# Nanobody edits against PaaD

The target was phenylacetic acid degradation protein PaaD.

Target sequence: MQAVSTGAPDHFAKLLGVEPLLSSFERSVCRLSISEQHRNALGGIHGGLIFSLADIAFAAACNAGAAVYIGLQAEVRYMSKAEGDVLTATATLMGASRKIAHYQVLVTDSRDTRIALFSGSAYRLSE

Starting nanobody, numbered sequentially rather than by an antibody scheme: EVQLVESGGGLVQPGGSLTLSCAASGSGFRINSMAWYRQAPGKKRELVAGIFSSGSPDYMDSVKGRFTISRDNAKNSVYLQMNSLRAEDTAVYYCAALVLSGGVYKDYWGQGTLVTVSS

Predicted starting complex, target first:
């Protein structure tokens, strides 16, 4: 189950068509099938979509347990053009202290091309 | 309320095969994704294979080509076909499901089934 701070659904993930796999604090995986609504004016996959998919996977990981986290910092490096029709974001915990957890999210396409690398830090609000 | 029941664990020789099954039961739920996790003694629980509601699978690297995850949405069931088993595959295997209920995702876990790979 993806944990949310208020029990509310992730309306933005639903809007984008993001499909979650089960998550833990250590790892999450999210996928989406690319559609025309995800494309920029040049016909390529919108960078904002790639960022958003990675951010959703990051949030799914850090909020998988009882503690609630909000994003403190996020950045993305776009590495390659997506050629496949499915994007996958895999978030992995890199390290944590009591108040801050750090993640790396790798975005790949259906051909295993490394599309983007996302780094994010999450701040723990409360239990 | 959703309940997950695993079956199919047991003792098997290296190189052998097993099929794990997991059925979800209950009312008022919609299953999104399902997965198999495992936990060996002294190690953290790890994702072995997951399957999205679309039917798209995801595997950890060490089981790719040896394990196949599949699902039967009509029966709310997930299966793990495990081939070419190795000693390092010895673990308790847990079925897990991500369930959408009342607009909120919640994960449910089975009790686990022991797989032992030993000569």
């Amino acid at each position: 189950m993806q944990a949310v701070s208020t029990g509310a659904p992730d309306h933005f993930a639903k809007l984008l068509g993001v499909e979650p796999l089960l998550s833990s604090f250590e790892r999450s995986v999210c996928r989406l099938s690319i559609s025309e609504q995800h494309r920029n004016a040049l016909g390529g996959i919108h960078g904002g979509l790639i960022f958003s998919l990675a951010d959703i996977a990051f949030a799914a990981a850090c909020n998988a347990g009882a503690a609630v986290y909000i994003g403190l910092q996020a950045e993305v490096r776009y590495m390659s053009k997506a050629e496949g029709d499915v994007l996958t974001a895999t978030a992995t915990l890199m390290g944590a202290s009591r108040k801050i957890a750090h993640y790396q999210v790798l975005v790949t396409d259906s051909r295993d091309t490394r599309i983007a690398l996302f780094s994010g830090s999450a701040y723990r609000l409360s239990e | 309320e959703v309940q997950l029941v695993e079956s199919g664990g047991g003792l098997v020789q290296p190189g052998g095969s097993l099929t794990l099954s997991c059925a979800a039961s209950g009312s008022g739920f919609r299953i999104n994704s399902m997965a198999w996790y495992r936990q060996a003694p002294g190690k953290k629980r790890e994702l072995v294979a997951g399957i999205f509601s679309s039917g798209s699978p995801d595997y950890m690297d060490s089981v790719k080509g040896r394990f196949t995850i599949s699902r039967d949405n009509a029966k709310n069931s997930v299966y793990l076909q495990m081939n070419s088993l190795r000693a390092e595959d010895t673990a308790v295997y847990y079925c897990a499901a991500l369930v959408l209920s009342g607009g909120v995702y919640k994960d449910y876990w089975g009790q686990g089934t022991l797989v032992t790979v030993s000569s």

All structures and outcomes described here were computed, not measured.

## Trial 1: F52Y and K106L

In the binder's CDR2, Phe52 lay against target Glu19, Pro20, Leu21, Val29 and Arg31, while Lys106 in CDR3 had no consistent partner. The variant carrying F52Y and K106L ranked lower than the starting design. It could not be placed reliably on PaaD. The added hydroxyl may have crowded a closely fitted ring, but neither edit was tested alone.

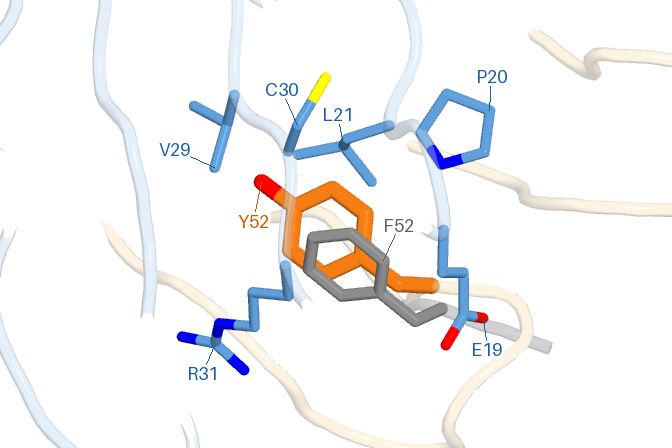
F52Y overlaid on the earlier pose, with the old side chain gray, the new one orange, and target Glu19 to Leu21 and Val29 to Arg31 blue. Each close-up shows one of several predicted models, with close polar atoms joined by dashes; the description keeps to bonds found in a majority of the models.

## Trial 2: A96Y

A96Y enlarged a CDR3 alanine that grazed target Leu22. This was predicted to be deleterious. No dependable binding arrangement emerged, perhaps because a ring needed more room than the base of the loop offered.

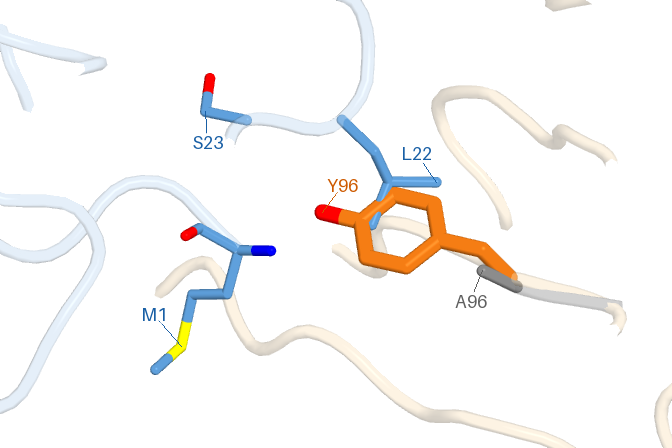
A96Y overlaid on the earlier pose, beside target Met1, Leu22 and Ser23.

## Trial 3: S33F and S53G

Binder Ser33 in CDR1 hydrogen-bonded to the backbone of target Pro20 and touched Leu21; Ser53 in CDR2 bonded to target Glu19 through both backbone and side chain. With S33F and S53G, predicted affinity was lower. The complex became uncertain, and either lost hydroxyl, or the added bulk, could have been responsible.

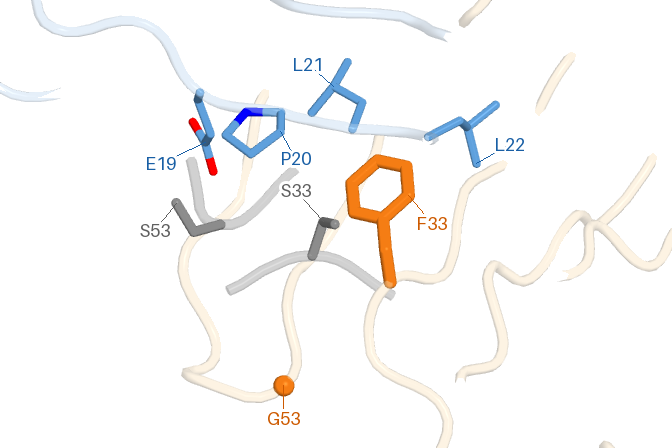
S33F and S53G near target Glu19 to Leu22.

## Trial 4: D107A

D107A removed the carboxylate from a CDR3 residue resting against target Leu22. The variant ranked far higher and became the running best.

Ala107 only brushed target Ala3, Val4 and Leu22. Elsewhere, binder Asp58 gained contact with target Val29, and binder Met60 with target Arg27. The binder's Ser53 lost its backbone bond to Glu19, and its Val104 left Gly7. Removing a charge beside leucine may have eased burial in this particular setting, but the contacts did not clearly explain so large a gain.

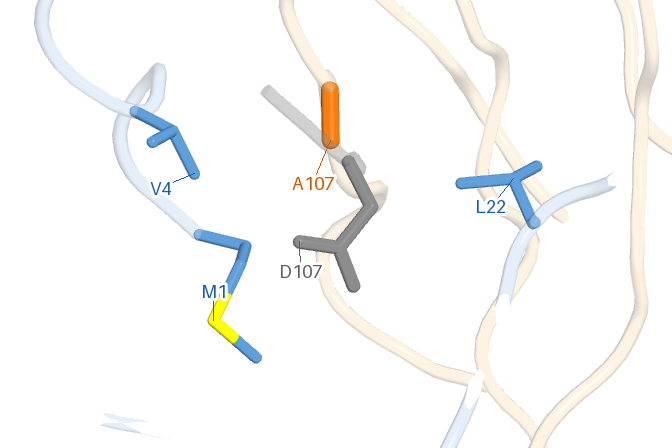
D107A with target Met1, Val4 and Leu22.

## Trial 5: S33V and D58T

Binder Ser33 now bonded to the target backbone at Pro20 and Leu22 and touched Leu21. Asp58 in CDR2 met target Leu21 and Val29 and formed a salt bridge with Arg27. Together, S33V and D58T were predicted to be strongly deleterious, leaving no reliable placement. Valine lacks serine's hydroxyl and threonine lacks aspartate's charge, so either loss may have mattered.

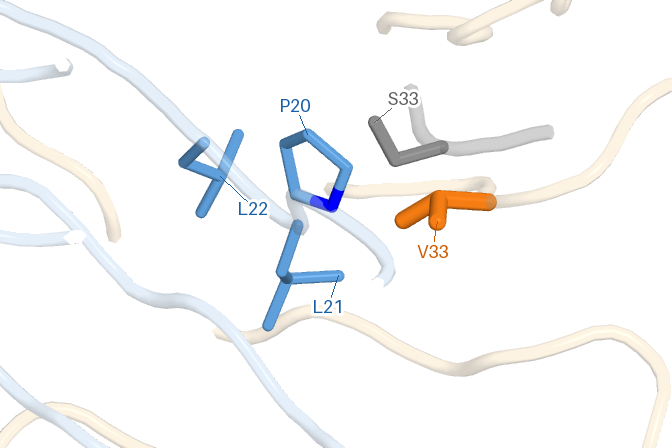
S33V beside target Pro20, Leu21 and Leu22.

## Trial 6: I51G and D58E

Within CDR2, I51G removed a side chain from a residue marginally touching target Leu21, and D58E lengthened the acid paired with target Arg27. The pair was far inferior by the score, and its contacts could not be established. Glycine may have loosened the strand, or glutamate may have misplaced the charge.

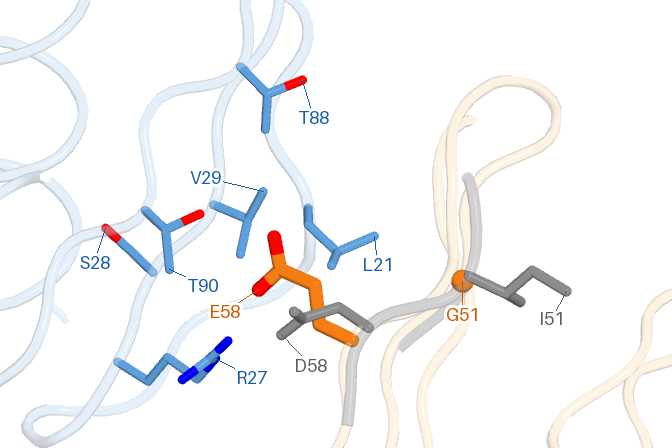
I51G and D58E overlaid on the earlier pose, near target Leu21, Arg27 and Val29.

## Trial 7: G50I and D58Y

G50I added a branched side chain where CDR2 skimmed target Leu21, while D58Y replaced the salt-bridge partner of target Arg27 with a ring. Predicted affinity was far lower than for the running best. The binder had no trustworthy orientation; isoleucine may have been too large for a glycine site, although this trial could not separate the edits.

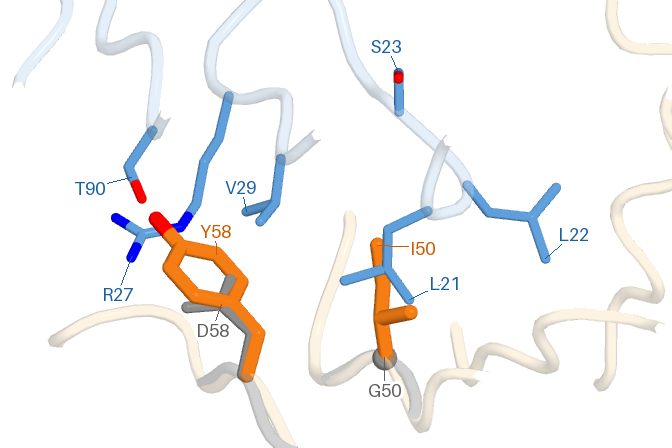
G50I and D58Y overlaid on the earlier pose, near target Leu21, Leu22, Arg27 and Val29.

## Trial 8: D58Y and V104T

D58Y again replaced the aspartate facing target Leu21, Arg27 and Val29, now alongside V104T, at a CDR3 valine touching target Pro9. The variant ranked higher, and both edits were carried forward.

Tyr58 lay against Leu21 and Val29 and hydrogen-bonded to Arg27, whereas Thr104 only grazed target Gly7 and Pro9. Binder Phe52 gained contact with target Pro20 and Cys30, and framework Tyr37 moved its bond from the backbone of target Ser23 to that of Leu22. Binder Ser33 and Ala35 lost their packing against Leu21 and Leu22, respectively. Tyrosine plausibly suited a hydrophobic patch edged by arginine, though the credit could not be divided. The result also pointed to G50I as the likelier problem in the preceding trial.

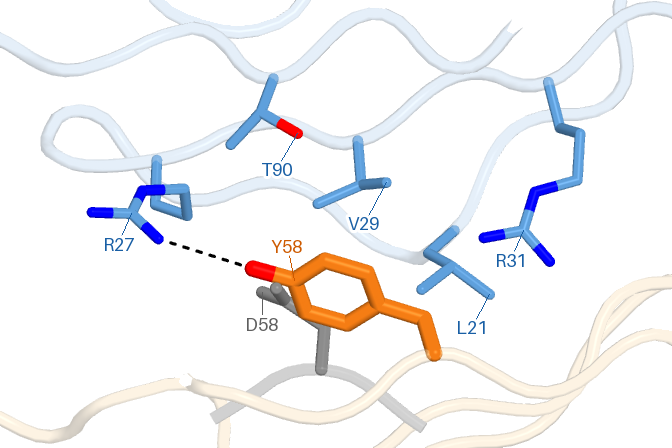
D58Y among target Leu21, Arg27, Val29, Arg31 and Thr90.

## Trial 9: S33I

S33I replaced the CDR1 serine bonded to the backbone of target Pro20. This single edit was predicted to be strongly deleterious, and no well-defined complex resulted. Like the phenylalanine and valine variants, it suggested that so close an approach to the target backbone needed a small hydrogen-bonding side chain.

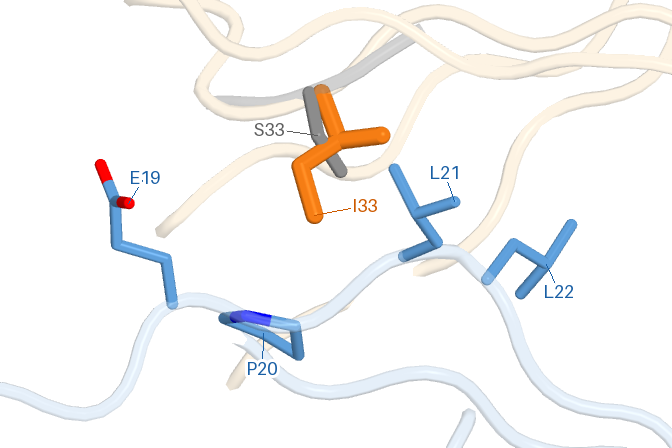
S33I overlaid on the earlier pose, beside target Glu19 to Leu22.

## Trial 10: K106Y and A107D

In CDR3, Lys106 lightly touched target Val4 and Thr6, while Ala107 contacted target Leu22 and shared a backbone-to-backbone hydrogen bond with Val4. K106Y was combined with A107D, which restored the original aspartate. The pair was superior by the score and became the running best.

Tyr106 rested on target Ser5, and Asp107 kept the backbone bond while contacting Val4, Thr6 and Leu22. Target Arg31 gained a bond with binder Ser54 and lost one with the backbone of binder Pro57. Closer packing along the target's N-terminal segment probably helped. Aspartate may have suited this new setting, or tyrosine may have outweighed its cost.

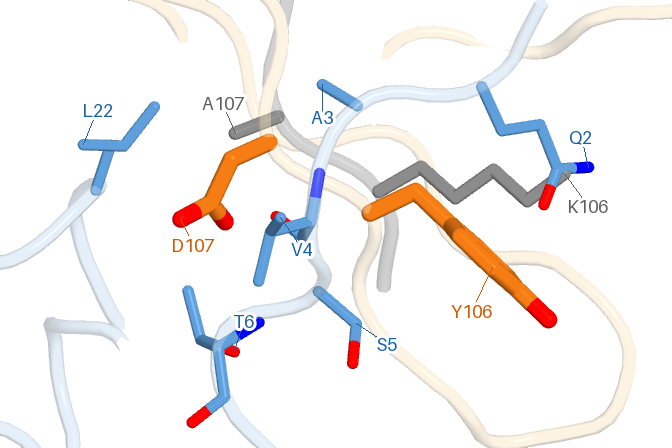
K106Y and A107D with target Gln2 to Thr6 and Leu22.

## Trial 11: Y105F

Y105F removed the hydroxyl from a CDR3 ring lying against target Pro20. The edit was predicted to be neutral and was not retained. Phe105 kept that contact and made a backbone hydrogen bond to target Thr6, suggesting that the ring mattered more than its hydroxyl.

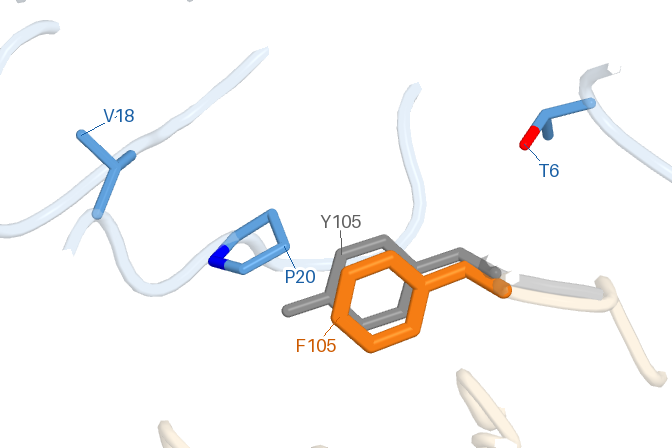
Y105F with target Thr6, Val18 and Pro20.

## Trial 12: A96L

By now binder Ala96 sat against target Leu22, and A96L enlarged it. The variant ranked far lower and could not be positioned with confidence. As with tyrosine here, crowding was the likely cause, despite the hydrophobic partner.

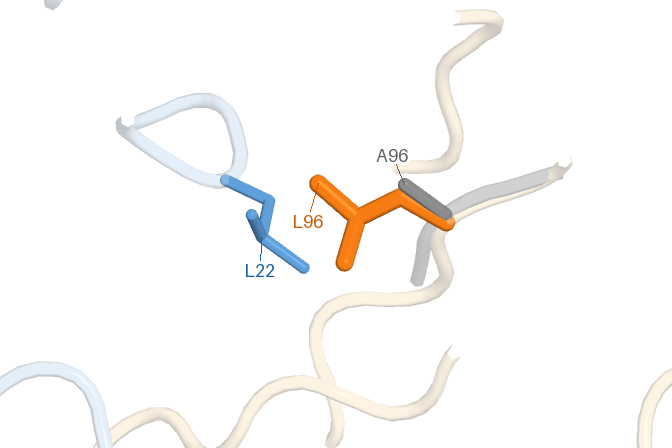
A96L overlaid on the earlier pose, beside target Leu22.

## Trial 13: Y58D and D107S

Y58D removed the binder's ring from target Leu21, Val29 and Arg27, and D107S shortened the residue contacting target Val4, Thr6 and Leu22. Predicted affinity was far lower.

Asp58 retained only a salt bridge to Arg27, while Ser107 lost the backbone bond and merely brushed target Ala3, Val4 and Leu22. Framework Lys44 and Leu47 lost packing against target Glu26 and Arg27, respectively. Binder Tyr37 shifted a bond from the backbone of target Ser24 to Ser23, and binder Ser53 regained its backbone bond to Glu19. The salt bridge apparently could not offset the combined losses.

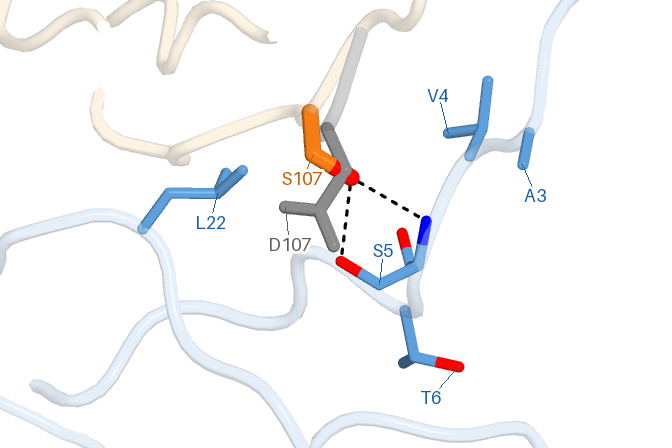
D107S with target Ala3 to Thr6 and Leu22.

## Trial 14: S56E and T104G

Ser56 in CDR2 touched and hydrogen-bonded to target Arg31, while Thr104 in CDR3 skimmed target Ser5, Gly7 and Pro9. With S56E and T104G the design ranked about level, so the running best stood.

Glu56 touched Arg31 without a hydrogen bond or salt bridge, and Gly104 stayed near Gly7 and Pro9. Binder Ser54 lost its bonds to target Glu19 as binder Ser53 gained one, and framework Lys44 lost packing against target Glu26. Placing opposite charges together had not been enough to pair them.

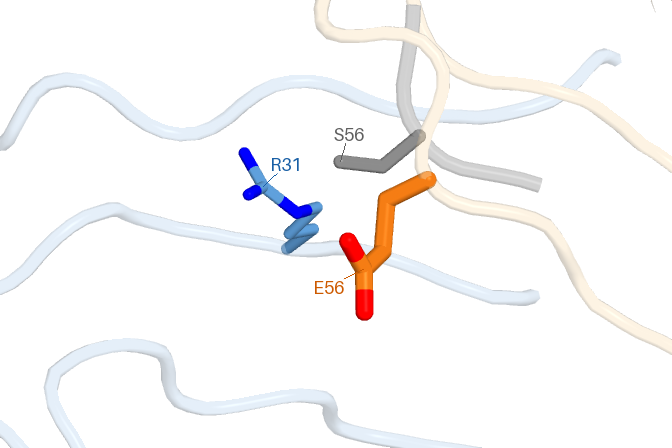
S56E beside target Arg31.

## Trial 15: L98M

L98M altered a CDR3 leucine nestled against target Pro20, Leu21 and Leu22. The variant was inferior by the score. Met98 reached the same residues, but binder Tyr105 lost contact with Pro20. Branched leucine may have supported the neighbouring ring better than flexible methionine did.

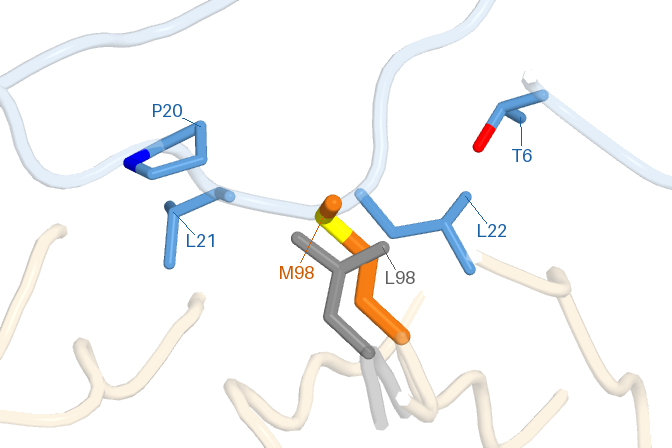
L98M with target Thr6 and Pro20 to Leu22.

## The design carrying D58Y, V104T and K106Y

The overall best came from trial 10 and ranked far higher than the start, with a confidently predicted interface. Position 107 had returned to aspartate.

Final sequence: EVQLVESGGGLVQPGGSLTLSCAASGSGFRINSMAWYRQAPGKKRELVAGIFSSGSPYYMDSVKGRFTISRDNAKNSVYLQMNSLRAEDTAVYYCAALVLSGGTYYDYWGQGTLVTVSS

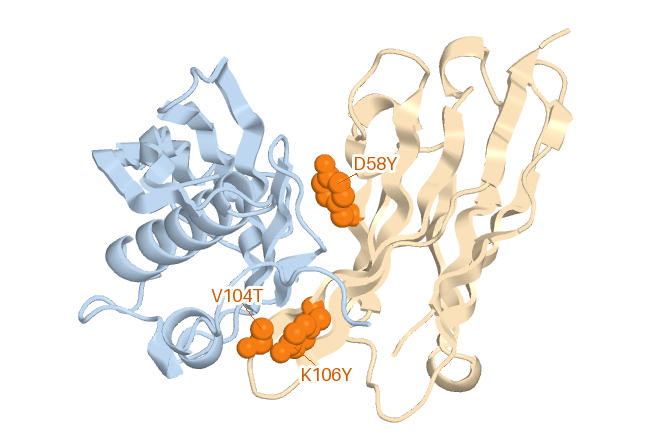
The final complex, with PaaD pale blue, the binder pale orange, and the side chains from D58Y, V104T and K106Y as orange spheres.

The predictions favored a binder that surrounded target Pro20, Leu21 and Leu22 with nonpolar surface, supplied by Phe52, Tyr58, Ala96, Leu98 and Tyr105, together with framework Tyr37 and Trp109. Polar contacts bordered this patch: binder Ser33 and Tyr37 bonded to the target backbone, CDR2 serines 53, 54 and 56 engaged target Glu19 or Arg31, and binder Lys44 paired with target Glu26. Binder residues 106 to 108 lay along the target's N-terminal segment.

The favored side chains were a small hydroxyl at 33, alanine at 96, leucine over methionine at 98, and either tyrosine or phenylalanine at 105. Tyrosines at 58 and 106 were supported only by paired edits, position 104 appeared tolerant, and the choice at 107 may have depended on its neighbours. Changes at 50 to 52 appeared only in lower-ranking pairs and warranted caution. Most clearly, the predictions favored avoiding larger hydrophobic residues at 33 and 96, where the binder seemed to have little room to spare.